# Side-chain changes in a minibinder for an ArnR1-like winged helix protein

The binder covered a mostly helical surface where aromatic and aliphatic side chains lie among a few acidic ones. That surface belongs to an ArnR1-like winged helix-turn-helix domain-containing protein from the TACK group. Nothing here was measured: all structures and binding effects were computational predictions.

Target sequence, possibly one domain of the protein: MEPLRSKRTPYEIVWQILDYCRKPRKLTQIIQACNLNTSRAKKYLELLISKEMLSKNEEKYKTTKKGLNYLNLMQEVYQALFS

Starting binder, 94 residues: DSEAMRAFRRLIKLVIKGLRKGVSPSDILEIAIEKAEDEEMRDYIRWAKEEIDEAEERGEKREELLPMLFELLMKIYFNLVSEEEEEEEEEEED

In silico complex, binder last:
């Protein structure tokens, strides 16, 4: 395995959360799927909710239309960069 | 949409357009600096361009510069979102 410190940036984590939450997800699912701890996950989730990119309903988090628009923009960039 | 988010969206559209035309990451960011209407966004873009230019000076090629550009754009977004949320808690440093 590469000895490099290939750690995710906070920005990659935000991307992963928004992408994973295209379907409603519980906090524990997000923690596991995005390889986070509870404290960090809550901080990101609160931030994204305050920016209206994520919504919380009955303990589940779902990416909003605003969050989907961001994902779509960055996905187009990703494809333009790597294709 | 906040004004910061609209500025970010404009930046992303410029980046996509430049990439599809084969423009270098450095030149794309230079154009974005020129077209930025907000000093905060312009400063973020300048920072990103400095990172790209330093990488080129170290001999890094397009294969490495493109993933770097992607990460830099994501960092700009996160900083914009964080500043709108954490202005009361920050002391202007870490």
């Amino acid at each position: 395995m590469e000895p490099l410190r290939s750690k995710r940036t906070p920005y990659e984590i935000v991307w992963q959360i928004l992408d994973y939450c295209r379907k409603p997800r519980k906090l524990t699912q997000i923690i596991q799927a995005c390889n986070l701890n509870t404290s960090r996950a809550k901080k990101y989730l609160e931030l994204l909710i305050s920016k209206e990119m994520l919504s919380k309903n009955e303990e589940k988090y779902k990416t909003t239309k605003k969050g989907l628009n961001y994902l779509n923009l960055m996905q187009e960039v990703y494809q333009a960069l790597f294709s | 949409d906040s004004e910061a988010m609209r500025a970010f969206r404009r930046l992303i559209k410029l980046v996509i357009k430049g990439l599809r035309k084969g423009v270098s990451p450095s030149d794309i960011l230079e154009i974005a600096i020129e077209k930025a209407e907000d000093e905060e966004m312009r400063d973020y873009i300048r920072w990103a361009k400095e990172e790209i230019d330093e990488a080129e000076e170290r001999g890094e090629k397009r294969e490495e510069l493109l993933p770097m550009l992607f990460e830099l754009l994501m960092k700009i977004y996160f900083n914009l979102v964080s500043e709108e949320e954490e202005e009361e808690e920050e002391e202007e440093e870490d």

The binder began with two helices against the target. Its first helix lay along target Leu73, Met74, Glu76, Val77, Ala80 and Leu81, while its fourth ran from target Phe82 across Trp15 to Tyr11 and Leu47. Each step changed the best binder so far, called the reference, and was compared with it.

## Step 1: Glu85→Asp

Binder Glu85, in the loop after the fourth helix, only grazed target Ser50 and Lys51. With aspartate there, the design ranked about the same, and the reference stayed. The pose shifted and Asp85 just reached Ser50. Neither acid seemed to contribute much.

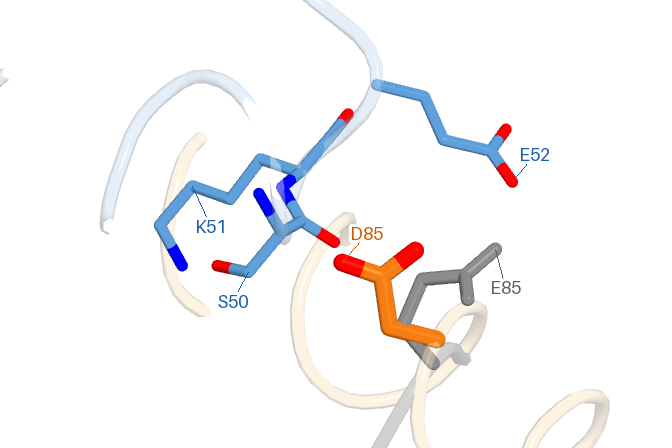
Glu85→Asp near target Ser50, Lys51 and Glu52, with the old binder laid onto the new pose, the old side chain gray, the new one orange and target residues blue. Here and below, any dashes link polar atoms that lie close in one sampled model; a bond that most other predictions lack is treated as absent in the text.

## Step 2: Phe78→Leu

Phe78, on the binder's fourth helix, rested against target Tyr11, Val14 and Leu47. The leucine variant ranked lower and was dropped. It could not be placed on the target with confidence, so its contacts were unknown. Leucine is also hydrophobic, but may have been a poor substitute for a broad, flat ring.

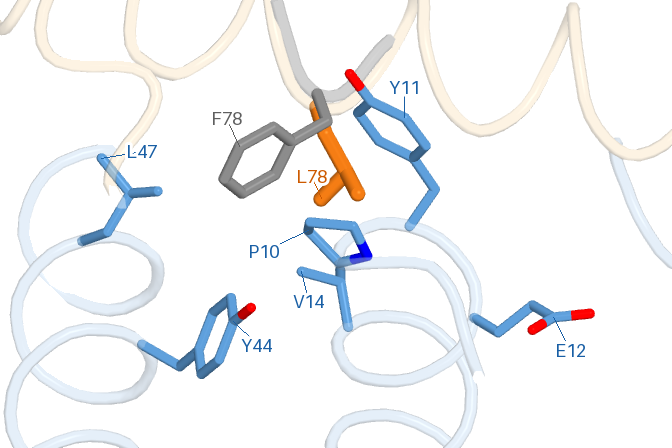
Phe78→Leu near target Tyr11, Val14 and Leu47, with the variant laid onto the earlier design's pose.

## Step 3: Pro67→Lys

Binder Pro67, early in the fourth helix, leaned on target Phe82. Lysine was predicted to bind better, and this design became the reference. Lys67 kept the Phe82 contact and added a hydrogen bond to the backbone of target Leu4. Its long chain probably let it pack while carrying a polar tip to the target's N-terminal loop.

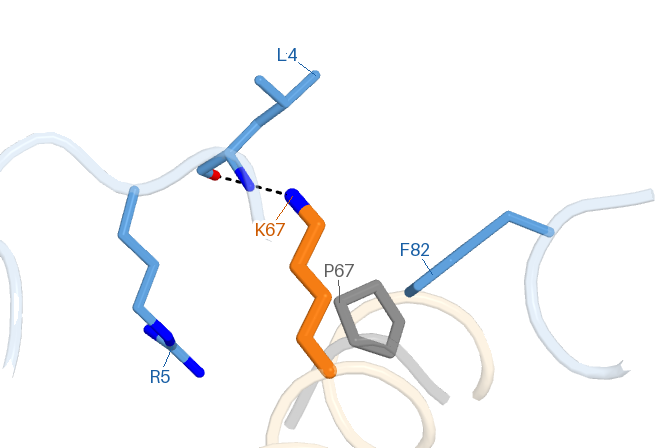
Pro67→Lys with target Leu4, Arg5 and Phe82.

## Step 4: Phe78→Leu

In the new reference, binder Phe78 packed against target Tyr11. Leucine again ranked lower and was not kept. Leu78 touched target Tyr11, Met53 and Tyr70, while binder Tyr77 lost its contact with Met53. The leucine may have gained partners at its neighbor's expense, though the contacts gave no clear explanation.

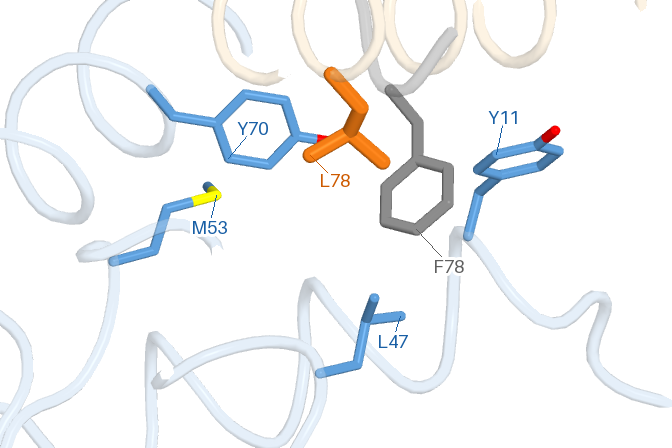
Phe78→Leu with target Tyr11, Leu47, Met53 and Tyr70.

## Step 5: Glu85→Ile

Binder Glu85 by now had no lasting contact with the target. Isoleucine raised the ranking and was carried forward. Ile85 settled against target Leu47, suggesting that this loop position could use a hydrophobic patch to which glutamate and aspartate had offered little.

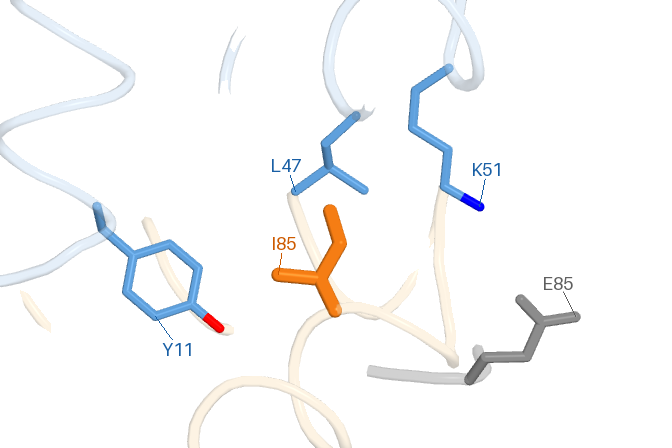
Glu85→Ile near target Tyr11, Leu47 and Lys51, with the old binder laid onto the new pose.

## Step 6: Ile12→Val/Lys67→Gly

Ile12, on the binder's first helix, touched target Val77, and binder Lys67 hydrogen-bonded to the backbone of target Leu4. The double variant was predicted to bind worse and was set aside.

Val12 reached target Leu73 as well as Val77, but Gly67 made no stable contact. Binder Phe70 gained target Trp15, and binder Leu73 gained target Met74. Glycine removed the hydrogen bond and tends to destabilize helices, making it the likelier cause, although neither change was tested alone.

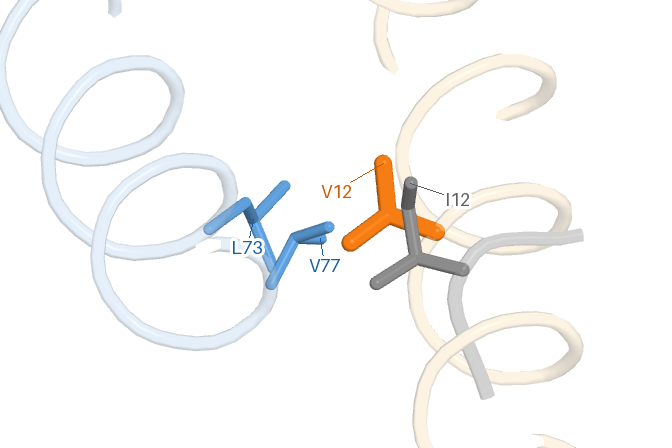
Ile12→Val with target Leu73 and Val77.

## Step 7: Leu19→Met

Leu19, further along the binder's first helix, sat on target Ala80 and Leu81. The methionine design ranked higher and took over as the reference. Met19 kept both partners, while binder Leu66 and Phe70 gained target Phe82 and binder Lys67 packed against target Leu4. The more flexible side chain may have let the neighboring helix seat more closely.

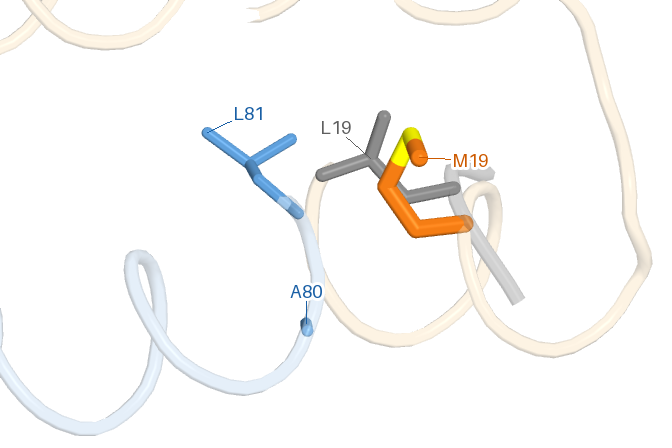
Leu19→Met with target Ala80 and Leu81.

## Step 8: Phe70→His

Binder Phe70, on the fourth helix, was surrounded by target Met1, Leu4, Met74, Val77, Tyr78, Leu81 and Phe82. Predicted binding was worse with histidine, so phenylalanine stayed.

His70 held only Val77, Tyr78 and Leu81. Binder Lys67 lost its hydrogen bond to target Leu4 and binder Glu71 lost its packing there, although binder Ser82 picked up target Lys51. A smaller, more polar ring probably suited this hydrophobic pocket poorly.

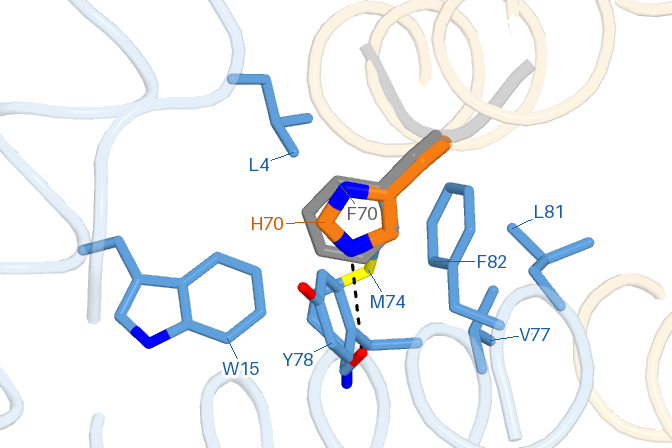
Phe70→His with target Leu4, Trp15, Met74, Val77, Tyr78, Leu81 and Phe82.

## Step 9: Phe78→Leu

Binder Phe78 now lay among target Tyr11, Val14, Met53 and Tyr70. This time leucine ranked far lower, and it was again discarded. Leu78 retained Tyr11 and Val14 but not Met53 or Tyr70, and binder Lys67 stopped packing on target Leu4. Together with the earlier attempts, this suggested that leucine could reach parts of the site but not fill it as the ring did.

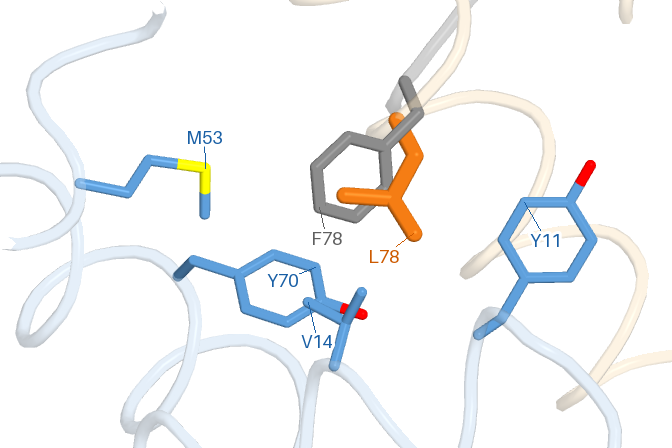
Phe78→Leu with target Tyr11, Val14, Met53 and Tyr70.

## Step 10: Leu73→Gln/Phe78→Leu

Binder Leu73, on the fourth helix, lightly brushed target Met74 and Val77, while binder Phe78 had the same partners as in the previous step. The pair was predicted to bind far worse, leaving the reference in place.

Gln73 found no steady partner, and Leu78 again held only target Tyr11 and Val14. Binder Ile16 and Met19 lost target Ala80, and the Lys67 hydrogen bond disappeared, though binder Ile85 gained target Tyr44. Since Phe78→Leu alone had caused a large drop, the glutamine's effect remained unclear.

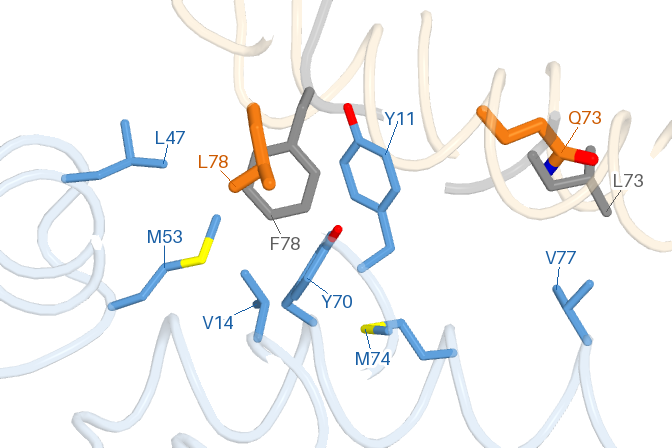
Leu73→Gln/Phe78→Leu with target Tyr11, Val14, Met53, Tyr70, Met74 and Val77.

## Step 11: Ile16→Val/Glu71→Ile

Ile16, on the binder's first helix, contacted target Glu76, Val77 and Ala80. Glu71, on its fourth, touched target Leu4 and formed a salt bridge with Arg5, but also lay close to the like charge of Glu12. The combination ranked higher and became the reference.

In a shifted pose, Val16 kept the same partners and Ile71 packed against target Glu12. Binder Ile12 gained target Leu73, and binder Leu73 gained target Val77. The salt bridges from binder positions 64 and 71 to target Arg5 were lost, as were the contacts of binder Lys67 with target Leu4. Relief of the repulsion near Glu12 may have outweighed these losses, but the credit could not be divided between the changes.

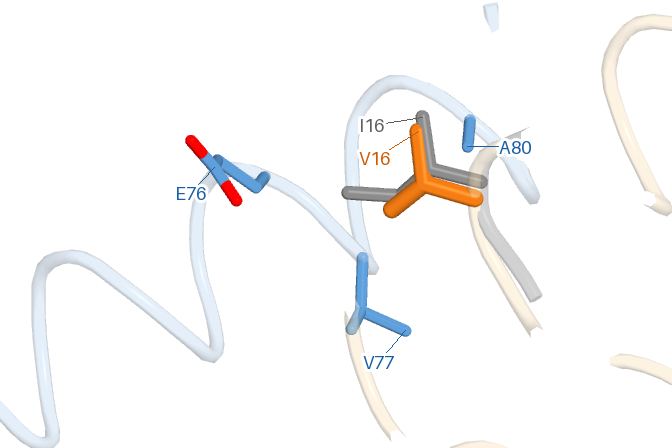
Ile16→Val with target Glu76, Val77 and Ala80.

## Step 12: Ile71→Lys

Binder Ile71 rested on target Glu12. Substituting lysine sent the ranking far lower, and isoleucine was retained. Despite its opposite charge, Lys71 only skimmed target Glu12 and Leu4. Binder Met74 lost target Trp15, while binder Lys13 gained a salt bridge to target Glu76. Nonpolar packing seemed more useful at position 71 than either charge.

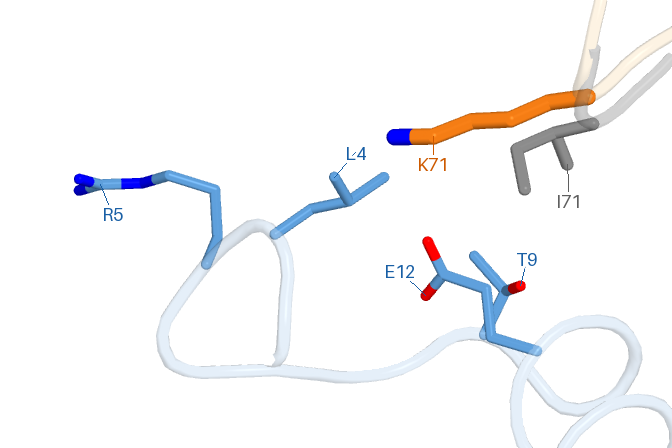
Ile71→Lys with target Leu4, Arg5, Thr9 and Glu12.

## Step 13: Leu73→Lys/Val81→Tyr

Binder Leu73 packed against target Val77, and binder Val81, late in the fourth helix, made slight contact with target Lys51 and Lys66. This variant ranked far lower and was abandoned. No reliable pose emerged. A charge beside the hydrophobic Val77 or a bulky ring at position 81 could each have disrupted the fit.

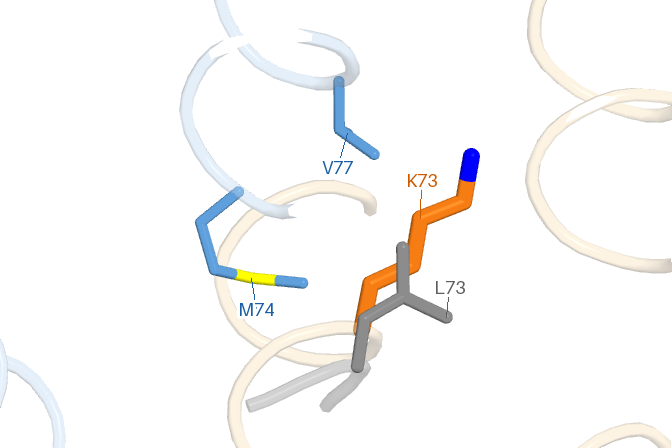
Leu73→Lys with target Met74 and Val77.

## Step 14: Met74→Phe

The binder's Met74, in the middle of the fourth helix, nestled against the target's Tyr11, Trp15 and Met74. Phenylalanine was predicted to bind far worse and was not adopted.

Phe74 kept those partners and added target Tyr70, and binder Phe78 gained a backbone hydrogen bond to target Lys51. Binder Ile71, however, lost target Glu12. These contacts did not account for so large a drop, but a rigid ring may have crowded a site to which methionine could adapt.

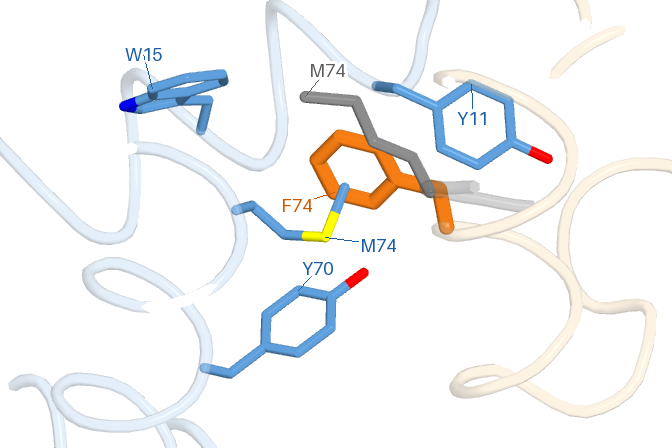
Met74→Phe with target Tyr11, Trp15, Tyr70 and Met74.

## Step 15: Ile12→Val/Val81→Ile

Binder Ile12 lay on target Leu73 and Val77, while binder Val81 only just reached target Lys51 and Lys66. Together the changes ranked higher, and both were kept.

Val12 preserved its partners, and Ile81 packed against target Lys51 and made a backbone hydrogen bond with it. Binder Asp1 gained a hydrogen bond to target Asn69, and binder Met5 and Phe8 gained target Tyr70, while binder Val16 lost target Val77. Isoleucine's extra reach may have secured the helix end, though its effect was not isolated. Valine's presence here also fit the view that glycine had caused the drop in step 6.

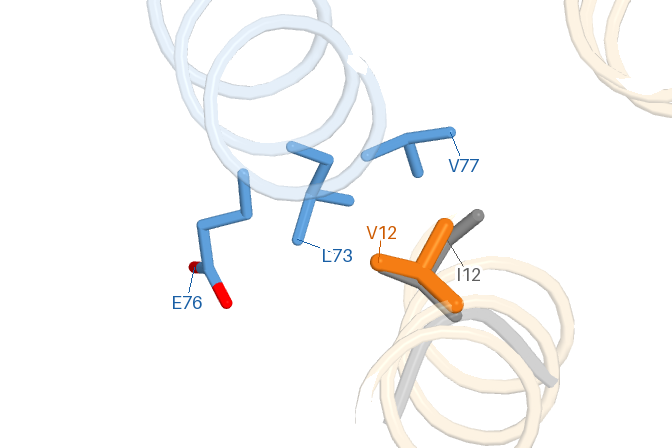
Ile12→Val with target Leu73, Glu76 and Val77.

## Step 16: Glu90→Lys

Glu90, in the binder's acidic tail, had no persistent contact with the target. Reversing its charge left the ranking essentially unchanged, and the reference stood. Lys90 made no lasting contact either, probably because this position lay outside the interface.

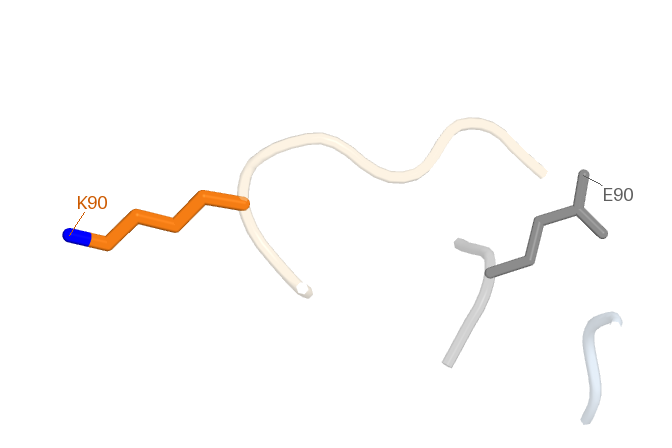
Glu90→Lys, with the old binder laid onto the new pose and no target residue close enough to be drawn.

## The final design

The best design came from step 15 and carried Ile12→Val/Ile16→Val/Leu19→Met/Pro67→Lys/Glu71→Ile/Val81→Ile/Glu85→Ile. It ranked far higher than the starting binder, and its interface was predicted with confidence.

Final sequence: DSEAMRAFRRLVKLVVKGMRKGVSPSDILEIAIEKAEDEEMRDYIRWAKEEIDEAEERGEKREELLKMLFILLMKIYFNLISEEIEEEEEEEED

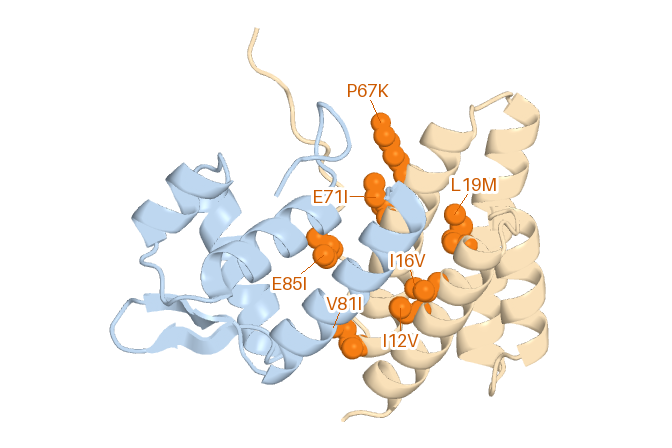
The final complex, with the target pale blue, the binder pale orange and the side chains that differ from the start as orange spheres.

## What this target wants from a binder

The predictions favored a hydrophobic core on the binder's fourth helix. Phenylalanine suited position 70, in the pocket around target Val77, Tyr78, Leu81 and Phe82, and position 78, against target Tyr11, Val14, Met53 and Tyr70. Between them, position 74 did better with flexible methionine beside target Trp15. On the binder's first helix, Phe8, Val12, Val16 and Met19 covered the target from Tyr70 to Leu81, although only Met19 was tested as a single change.

Around that core, the models favored lysine at binder position 67, which in the final design again hydrogen-bonded to the backbone of target Leu4. They also favored isoleucine at 71 against target Glu12, at 85 against target Leu47 and, less certainly, at 81 against target Lys51. Salt bridges from binder Lys13, Glu83 and Glu86 to target Glu76, Lys51 and Lys43, respectively, lined the rim but were not tested directly.

The predictions argued against leucine at binder position 78, histidine at 70, phenylalanine at 74 and lysine at 71. Glycine at 67, glutamine or lysine at 73 and tyrosine at 81 appeared only in lower-ranked pairs, so the case against them was weaker. Overall, well-fitted nonpolar side chains were favored over simply adding bulk or placing an opposite charge nearby.